# Side-chain changes in a minibinder against an Imm-5-like domain-containing protein

The target is an Imm-5-like domain-containing protein.

Target sequence: MNKPTKFKLVWTKEDKPIIELVEKTDQKTLAKWAIDCAERVMPFFEQNFPKDKRPRNAIKTLQDWIDTGVFKMSVIRKASLDAHSAARDVGKDNPARSAARTAGQAVATAHVPTHSLGAAKYALQAVYRATNPTDAEPSVAKERNWQYKHLCNLRKTK

Starting minibinder: MKKKYDPEEVVLVRLADILNKIVKKIAKEKGFSKQEERKLSIKVMNALFKLLEELVDAGVVDYLE

Predicted complex (target, then binder):
């Protein structure tokens, strides 16, 4: 029996078009893309935990890096760990948890561009967890397509 | 340090940092372009996710969760 109810974070054939774009996209464009992927799913966290600002602060920290170019490891690491701590405060198998982890991966893009793929993948997990079992895979596919087209668009307008 | 993070989060963040340093060292030694370094970084990150999923399936970590 195949168990389709668990969303895997390892990259699959369906992720290949995005991976190929990320391989050749500059770090600041990837950071912007990671923010935009996170913003798609942030309502899952913020509507349920409006007083917990840790995931939002991670997104703001990444935006600050985009704006200034100033990189400090302690600032990025703290923002990332704080967002992941917010995720741990949410129950398992919950789209809000995935949204917080999306923000934690997004801010790490300032350190390593590849974390943008981690953010995109956690955003897909949030969609998966937020959607009825019957509709989950089609909804993930639709969101993945948006992520792909959006990265294409950001690459054109940089 | 007053504020504590779950040890699983700290260890996994540090493991990712170590792996990134290894990727950068290999890229420098081999004269990789930025795109070649990015490809290696992606491969290494995917391998980390595979390892973590095996550990999650074994019930020993929940970082990816």
């Amino acid at each position: 029996m195949n168990k389709p109810t668990k969303f895997k974070l390892v990259w699959t054939k369906e992720d290949k078009p995005i991976i190929e774009l990320v391989e050749k996209t500059d770090q600041k464009t990837l950071a912007k893309w990671a923010i935009d992927c996170a913003e798609r799913v942030m309502p899952f966290f913020e509507q349920n935990f409006p007083k917990d600002k840790r995931p939002r602060n991670a997104i703001k920290t990444l935006q600050d890096w985009i704006d200034t170019g100033v990189f400090k490891m302690s600032v990025i690491r703290k923002a990332s760990l704080d967002a992941h701590s917010a995720a741990r405060d949410v129950g398992k198998d919950n789209p809000a948890r995935s949204a917080a982890r999306t923000a934690g991966q997004a801010v790490a893009t300032a350190h390593v561009p590849t974390h943008s793929l981690g953010a995109a993948k956690y955003a897909l997990q949030a969609v998966y967890r937020a959607t009825n079992p019957t509709d989950a895979e089609p909804s993930v596919a639709k969101e993945r397509n948006w992520q792909y087209k959006h990265l294409c668009n950001l690459r054109k307008t940089k | 340090m007053k504020k504590k993070y779950d040890p699983e989060e700290v260890v996994l963040v540090r493991l990712a940092d170590i792996l990134n340093k290894i990727v950068k060292k290999i890229a420098k030694e081999k004269g990789f372009s930025k795109q070649e370094e990015r490809k290696l970084s992606i491969k290494v990150m995917n391998a980390l996710f595979k390892l973590l999923e095996e550990l999650v399936d074994a019930g020993v970590v929940d970082y990816l969760e």

Every structure and outcome here is a computed prediction, not a laboratory measurement.

## The second helix and the acidic ends of the binder

The first mutant changes binder Phe49 to Met, replacing a ring in the second helix that rests on target Val10 and Trp11. The modeled complex suggests that this tightens binding. Methionine lies against target Leu9 and Val10, and its flexible chain may fit this nonpolar stretch more easily. The change is kept, and the mutant becomes the current lead.

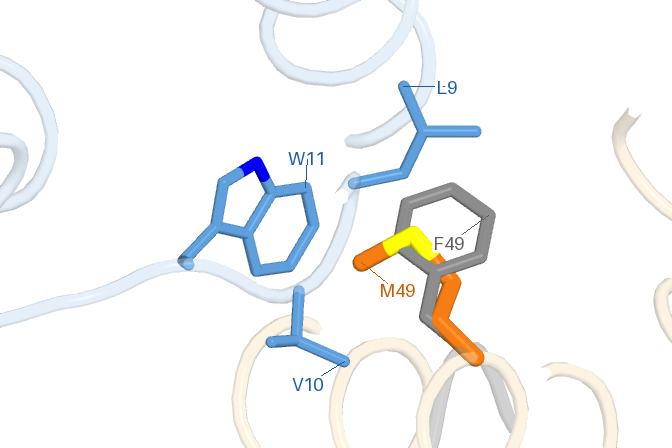
Phe49 to Met beside target Leu9, Val10 and Trp11, with the old side chain gray, the new one orange and the target's residues blue. Each close-up shows one of several predicted models, with close polar atoms joined by dashes; some don't hold up in repeat predictions, and the text doesn't count them.

Binder Arg38 to Met replaces a residue that hydrogen-bonds to the backbone of target Val22 and Thr25 and contacts Glu23 and Pro113. This variant is expected to bind on par with the current lead, which stays. Methionine loses the hydrogen bonds but retains both packing contacts, so reach may matter more than charge.

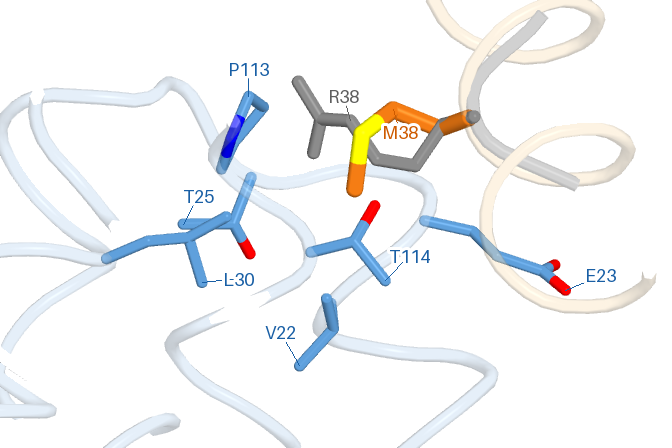
Arg38 to Met near target Val22, Glu23, Thr25 and Pro113.

The next mutant combines binder Asp6 to Glu with Glu9 to Asp. Both original acids form salt bridges with target Arg88, and Glu9 also with Arg101. Predicted affinity turns out lower. Asp9 keeps both bridges, whereas Glu6 touches Arg88 without one. That loss is a plausible cause, though the changes are not separated here.

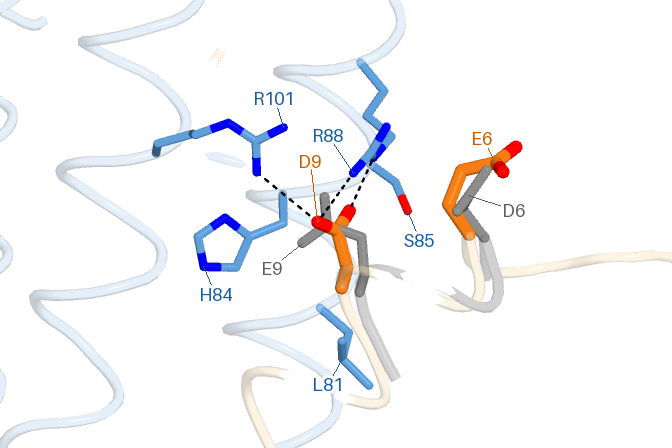
Asp6 to Glu and Glu9 to Asp near target His84, Arg88 and Arg101.

Binder Asn46 to Ile is paired with Glu65 to Asp. Asn46 lies on target Trp11 and hydrogen-bonds to its backbone, while the terminal Glu65 contacts target Lys92, Asp93, Arg97, Arg101 and Arg129. The pair is likely neutral for predicted binding. Ile46 keeps only the packing, and Asp65 trades a hydrogen bond to Asp93 for a salt bridge with Arg97. Either both changes are tolerated or their effects cancel.

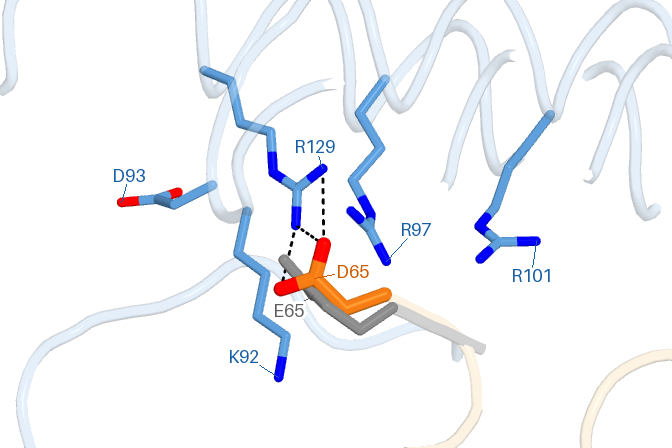
Glu65 to Asp among target Lys92, Asp93, Arg97, Arg101 and Arg129.

Binder Arg38 to Asn, at the site spanning target Val22, Thr25 and Pro113, comes with Asp62 to Asn, which replaces a salt-bridge partner of target Lys92. The model suggests looser binding than for the current lead. Asn38 holds only target Glu23, and the uncharged Asn62 scarcely meets Lys92. Shorter reach, lost charge or both could be responsible.

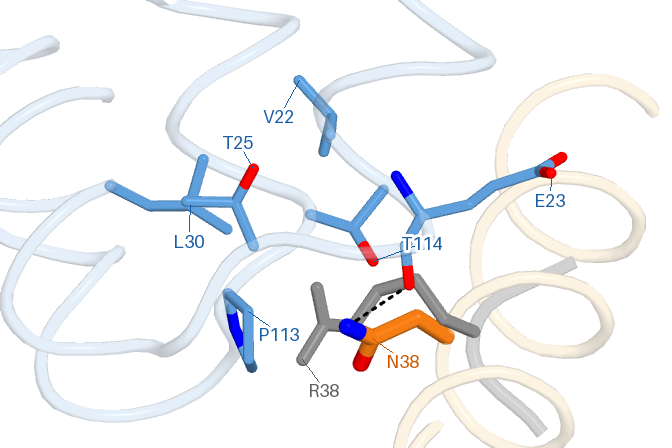
Arg38 to Asn near target Val22, Glu23, Thr25 and Pro113.

Binder Lys50 to Asp alters a side chain that leans on target Val10. The variant is predicted to match the current lead in binding. Aspartate only grazes Val10, so the original contact probably contributes little.

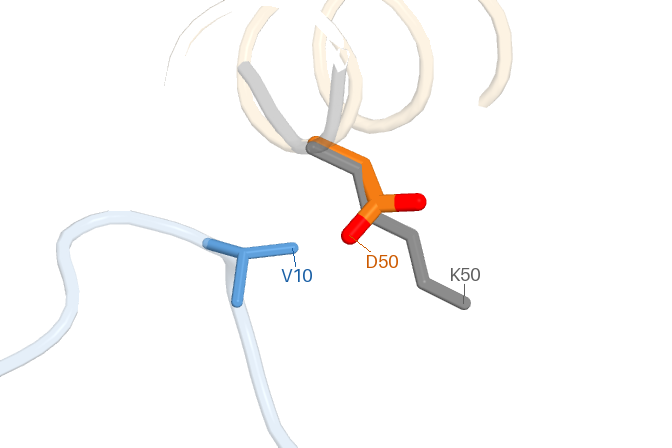
Lys50 to Asp beside target Val10.

Binder Arg38 to Asp and Glu65 to Ile together alter the contact with target Glu23 and Pro113 and the terminal salt bridge with target Arg129. Computed affinity turns out far lower. Asp38 hardly reaches the target, and Ile65 retains only a backbone hydrogen bond to Arg97. A short acid near target Glu23 and a nonpolar residue among basic ones both seem ill suited, but their shares are unknown.

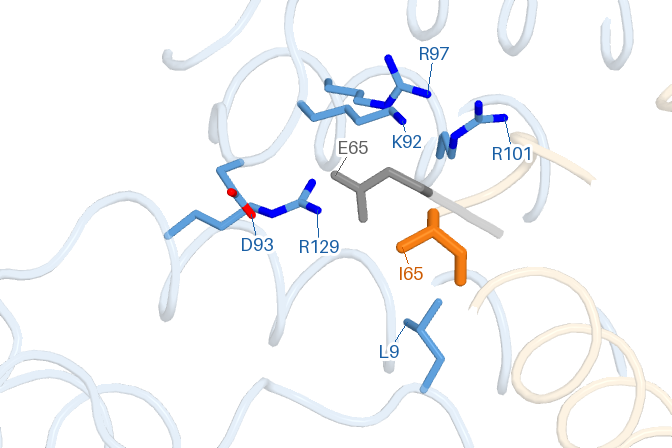
Glu65 to Ile near target Lys92, Arg97, Arg101 and Arg129.

## The first helix, its preceding loop and position 53

Binder Asp6 to Glu, made alone, lengthens an acid that pairs with target Arg88. It is predicted to be detrimental to binding. The salt bridge again disappears, the binder shifts on the target, and binder Glu9 also loses Arg88. This change suffices to explain the direction of the earlier double mutant and suggests that the site depends on exact length as well as charge.

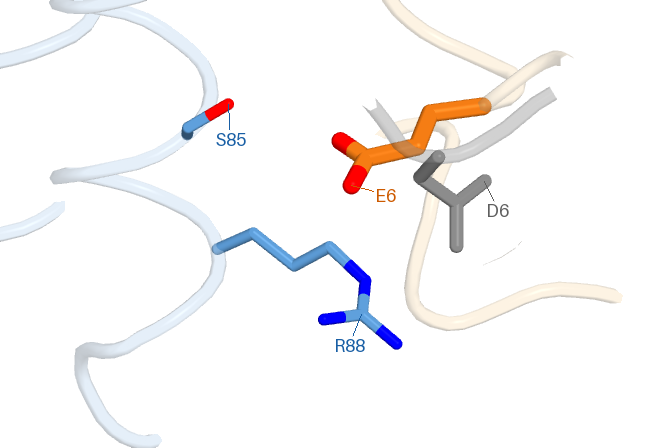
Asp6 to Glu near target Ser85 and Arg88.

Binder Asn20 to Arg enlarges a first-helix residue that sits against target Val112. The modeled complex points to looser binding. Arginine keeps that contact and adds packing and a hydrogen bond with target His111, so the contacts do not explain the result.

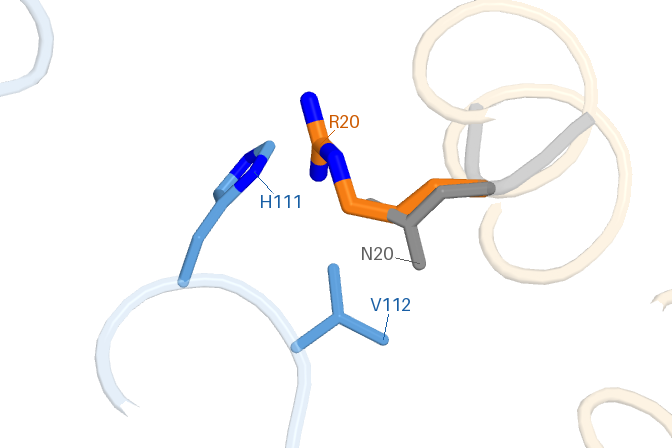
Asn20 to Arg beside target His111 and Val112.

Binder Glu8 to Val is combined with Glu53 to Met in the second helix. Glu8 forms a salt bridge with target Arg88, and Glu53 hydrogen-bonds to the backbone of target Leu9. This variant is predicted to bind more weakly than the current lead. Val8 finds no stable partner, and Met53 only brushes target Lys8, Leu9 and Val10. Either lost polar interaction may account for the decline.

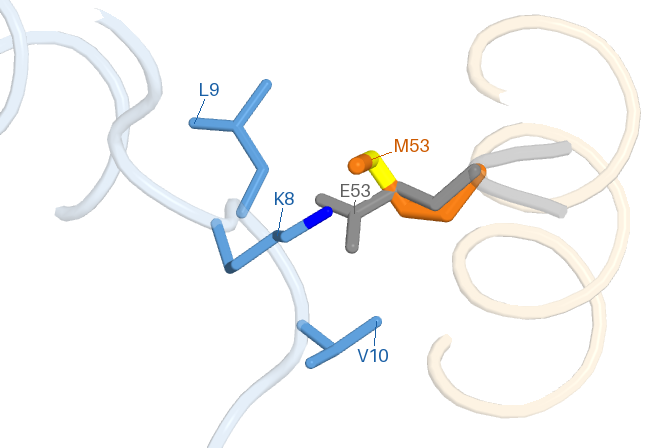
Glu53 to Met near target Lys8, Leu9 and Val10.

## The surface around target Trp11, Glu23 and Thr114

Binder Lys39 to Asp and Asn46 to Trp replace residues lying on target Glu23 and Trp11, respectively. Predicted affinity turns out much lower. Asp39 brings a negative charge close to Glu23, while Trp46 touches Trp11 without the backbone hydrogen bond. Since the Ile46 mutant lacked that bond with no net penalty, charge repulsion or the ring's bulk is the likelier cause.

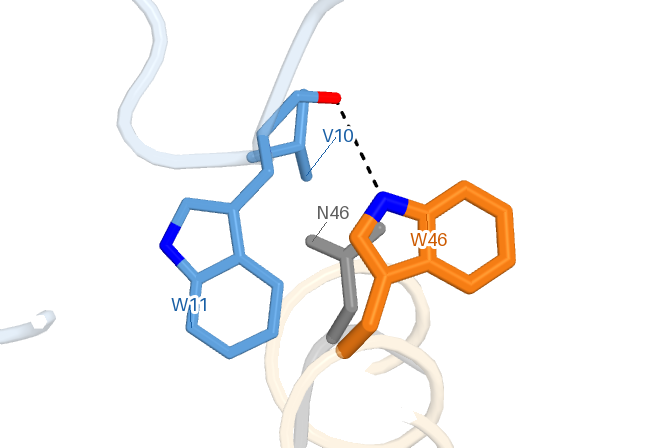
Asn46 to Trp beside target Val10 and Trp11.

Binder Lys39 to Leu, again facing target Glu23, accompanies Ser41 to Asn, at a residue that hydrogen-bonds to target Thr114. The combination is expected to be unfavorable for binding. Both interactions persist with the new side chains, leaving no evident structural explanation.

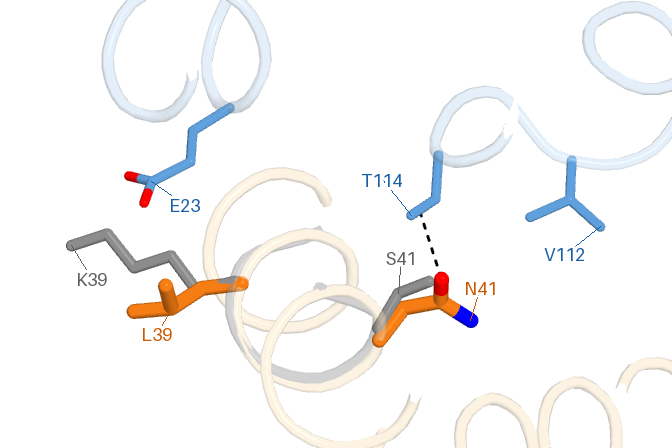
Lys39 to Leu and Ser41 to Asn near target Glu23, Val112 and Thr114.

Binder Lys39 to Gly removes the side chain resting on target Glu23. The model suggests that binding is essentially unchanged, and the current lead stands. Glycine makes almost no contact, so the lysine appears dispensable. The two preceding declines thus probably arise from what was introduced at position 39 or from the accompanying changes.

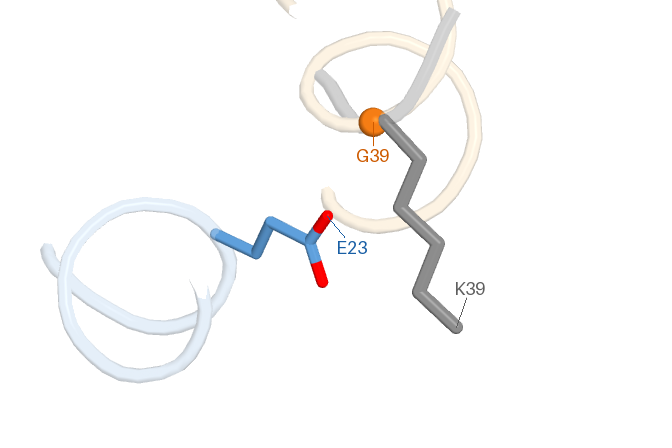
Lys39 to Gly beside target Glu23.

Binder Ile42 to Met alters a residue nestled among target Trp11, Ile19 and Leu117. The variant is predicted to show weaker binding. Methionine reaches target Val22, Glu23 and Thr114 but gives up Leu117, and binder Met49 loses target Val10. The compact, branched isoleucine may fit this hydrophobic patch better despite touching fewer residues.

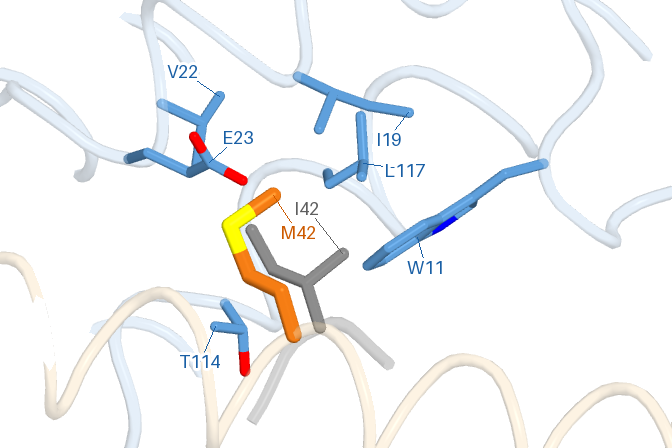
Ile42 to Met among target Trp11, Ile19, Val22, Glu23, Thr114 and Leu117.

Binder Gln35 to Asn shortens a residue lying on target Glu23, and is paired with Glu8 to Pro, which replaces a partner of target Arg88. Computed affinity turns out lower. Asn35 only skims the target, Pro8 makes no lasting contact, and binder Tyr5 loses target Leu81 and Asp82. Proline may disturb the start of the first helix, although both mutants lacking Glu8 decline, so the lost salt bridge is also a candidate.

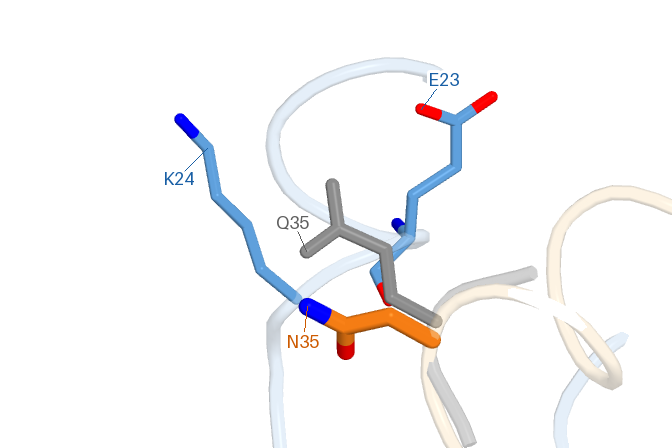
Gln35 to Asn near target Glu23 and Lys24.

Binder Asn46 to Gln and Glu53 to Gln alter residues that hydrogen-bond to the backbone of target Trp11 and Leu9, respectively. The pair is predicted to be beneficial for binding. Gln46 preserves both the bond and the packing with Trp11, while Gln53 exchanges its bond for packing against target Lys8 and Val10. These amides may sit more snugly along this target loop, but neither can be credited alone. Both are carried forward.

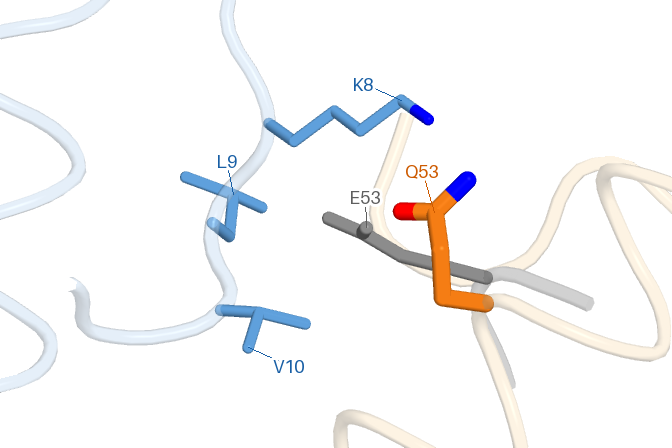
Glu53 to Gln near target Lys8, Leu9 and Val10.

## What the target asks of a binder

The best design overall carries Phe49 to Met, Asn46 to Gln and Glu53 to Gln. It is predicted to bind better than the starting design, with a confidently modeled interface.

Final sequence: MKKKYDPEEVVLVRLADILNKIVKKIAKEKGFSKQEERKLSIKVMQALMKLLQELVDAGVVDYLE

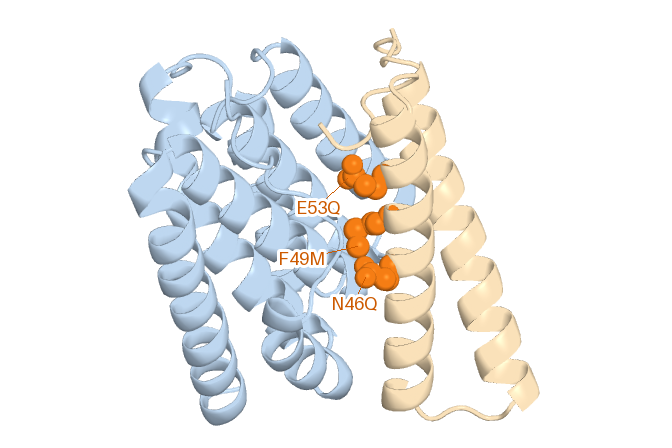
The final complex, with the target pale blue, the binder pale orange and the side chains that differ from the start shown as orange spheres.

Along the binder's second helix, the predictions favor isoleucine at position 42 against target Trp11, Ile19 and Leu117, methionine at 49 against target Val10 and Trp11, and glutamines together at 46 and 53. A long side chain, arginine or methionine, suits position 38, whereas positions 39 and 50 appear to contribute little.

The target's basic surface appears to call for acids. The predictions favor aspartate specifically at binder position 6 and, on the evidence of paired changes, acids at 8 and 9 facing target Arg88, at 62 facing Lys92 and at 65 facing Arg129.

They disfavor Glu6, Arg20 and Met42 individually. The largest predicted losses come from mutants that place aspartate near target Glu23, together with either tryptophan at binder position 46 or isoleucine at 65, so these combinations are best avoided.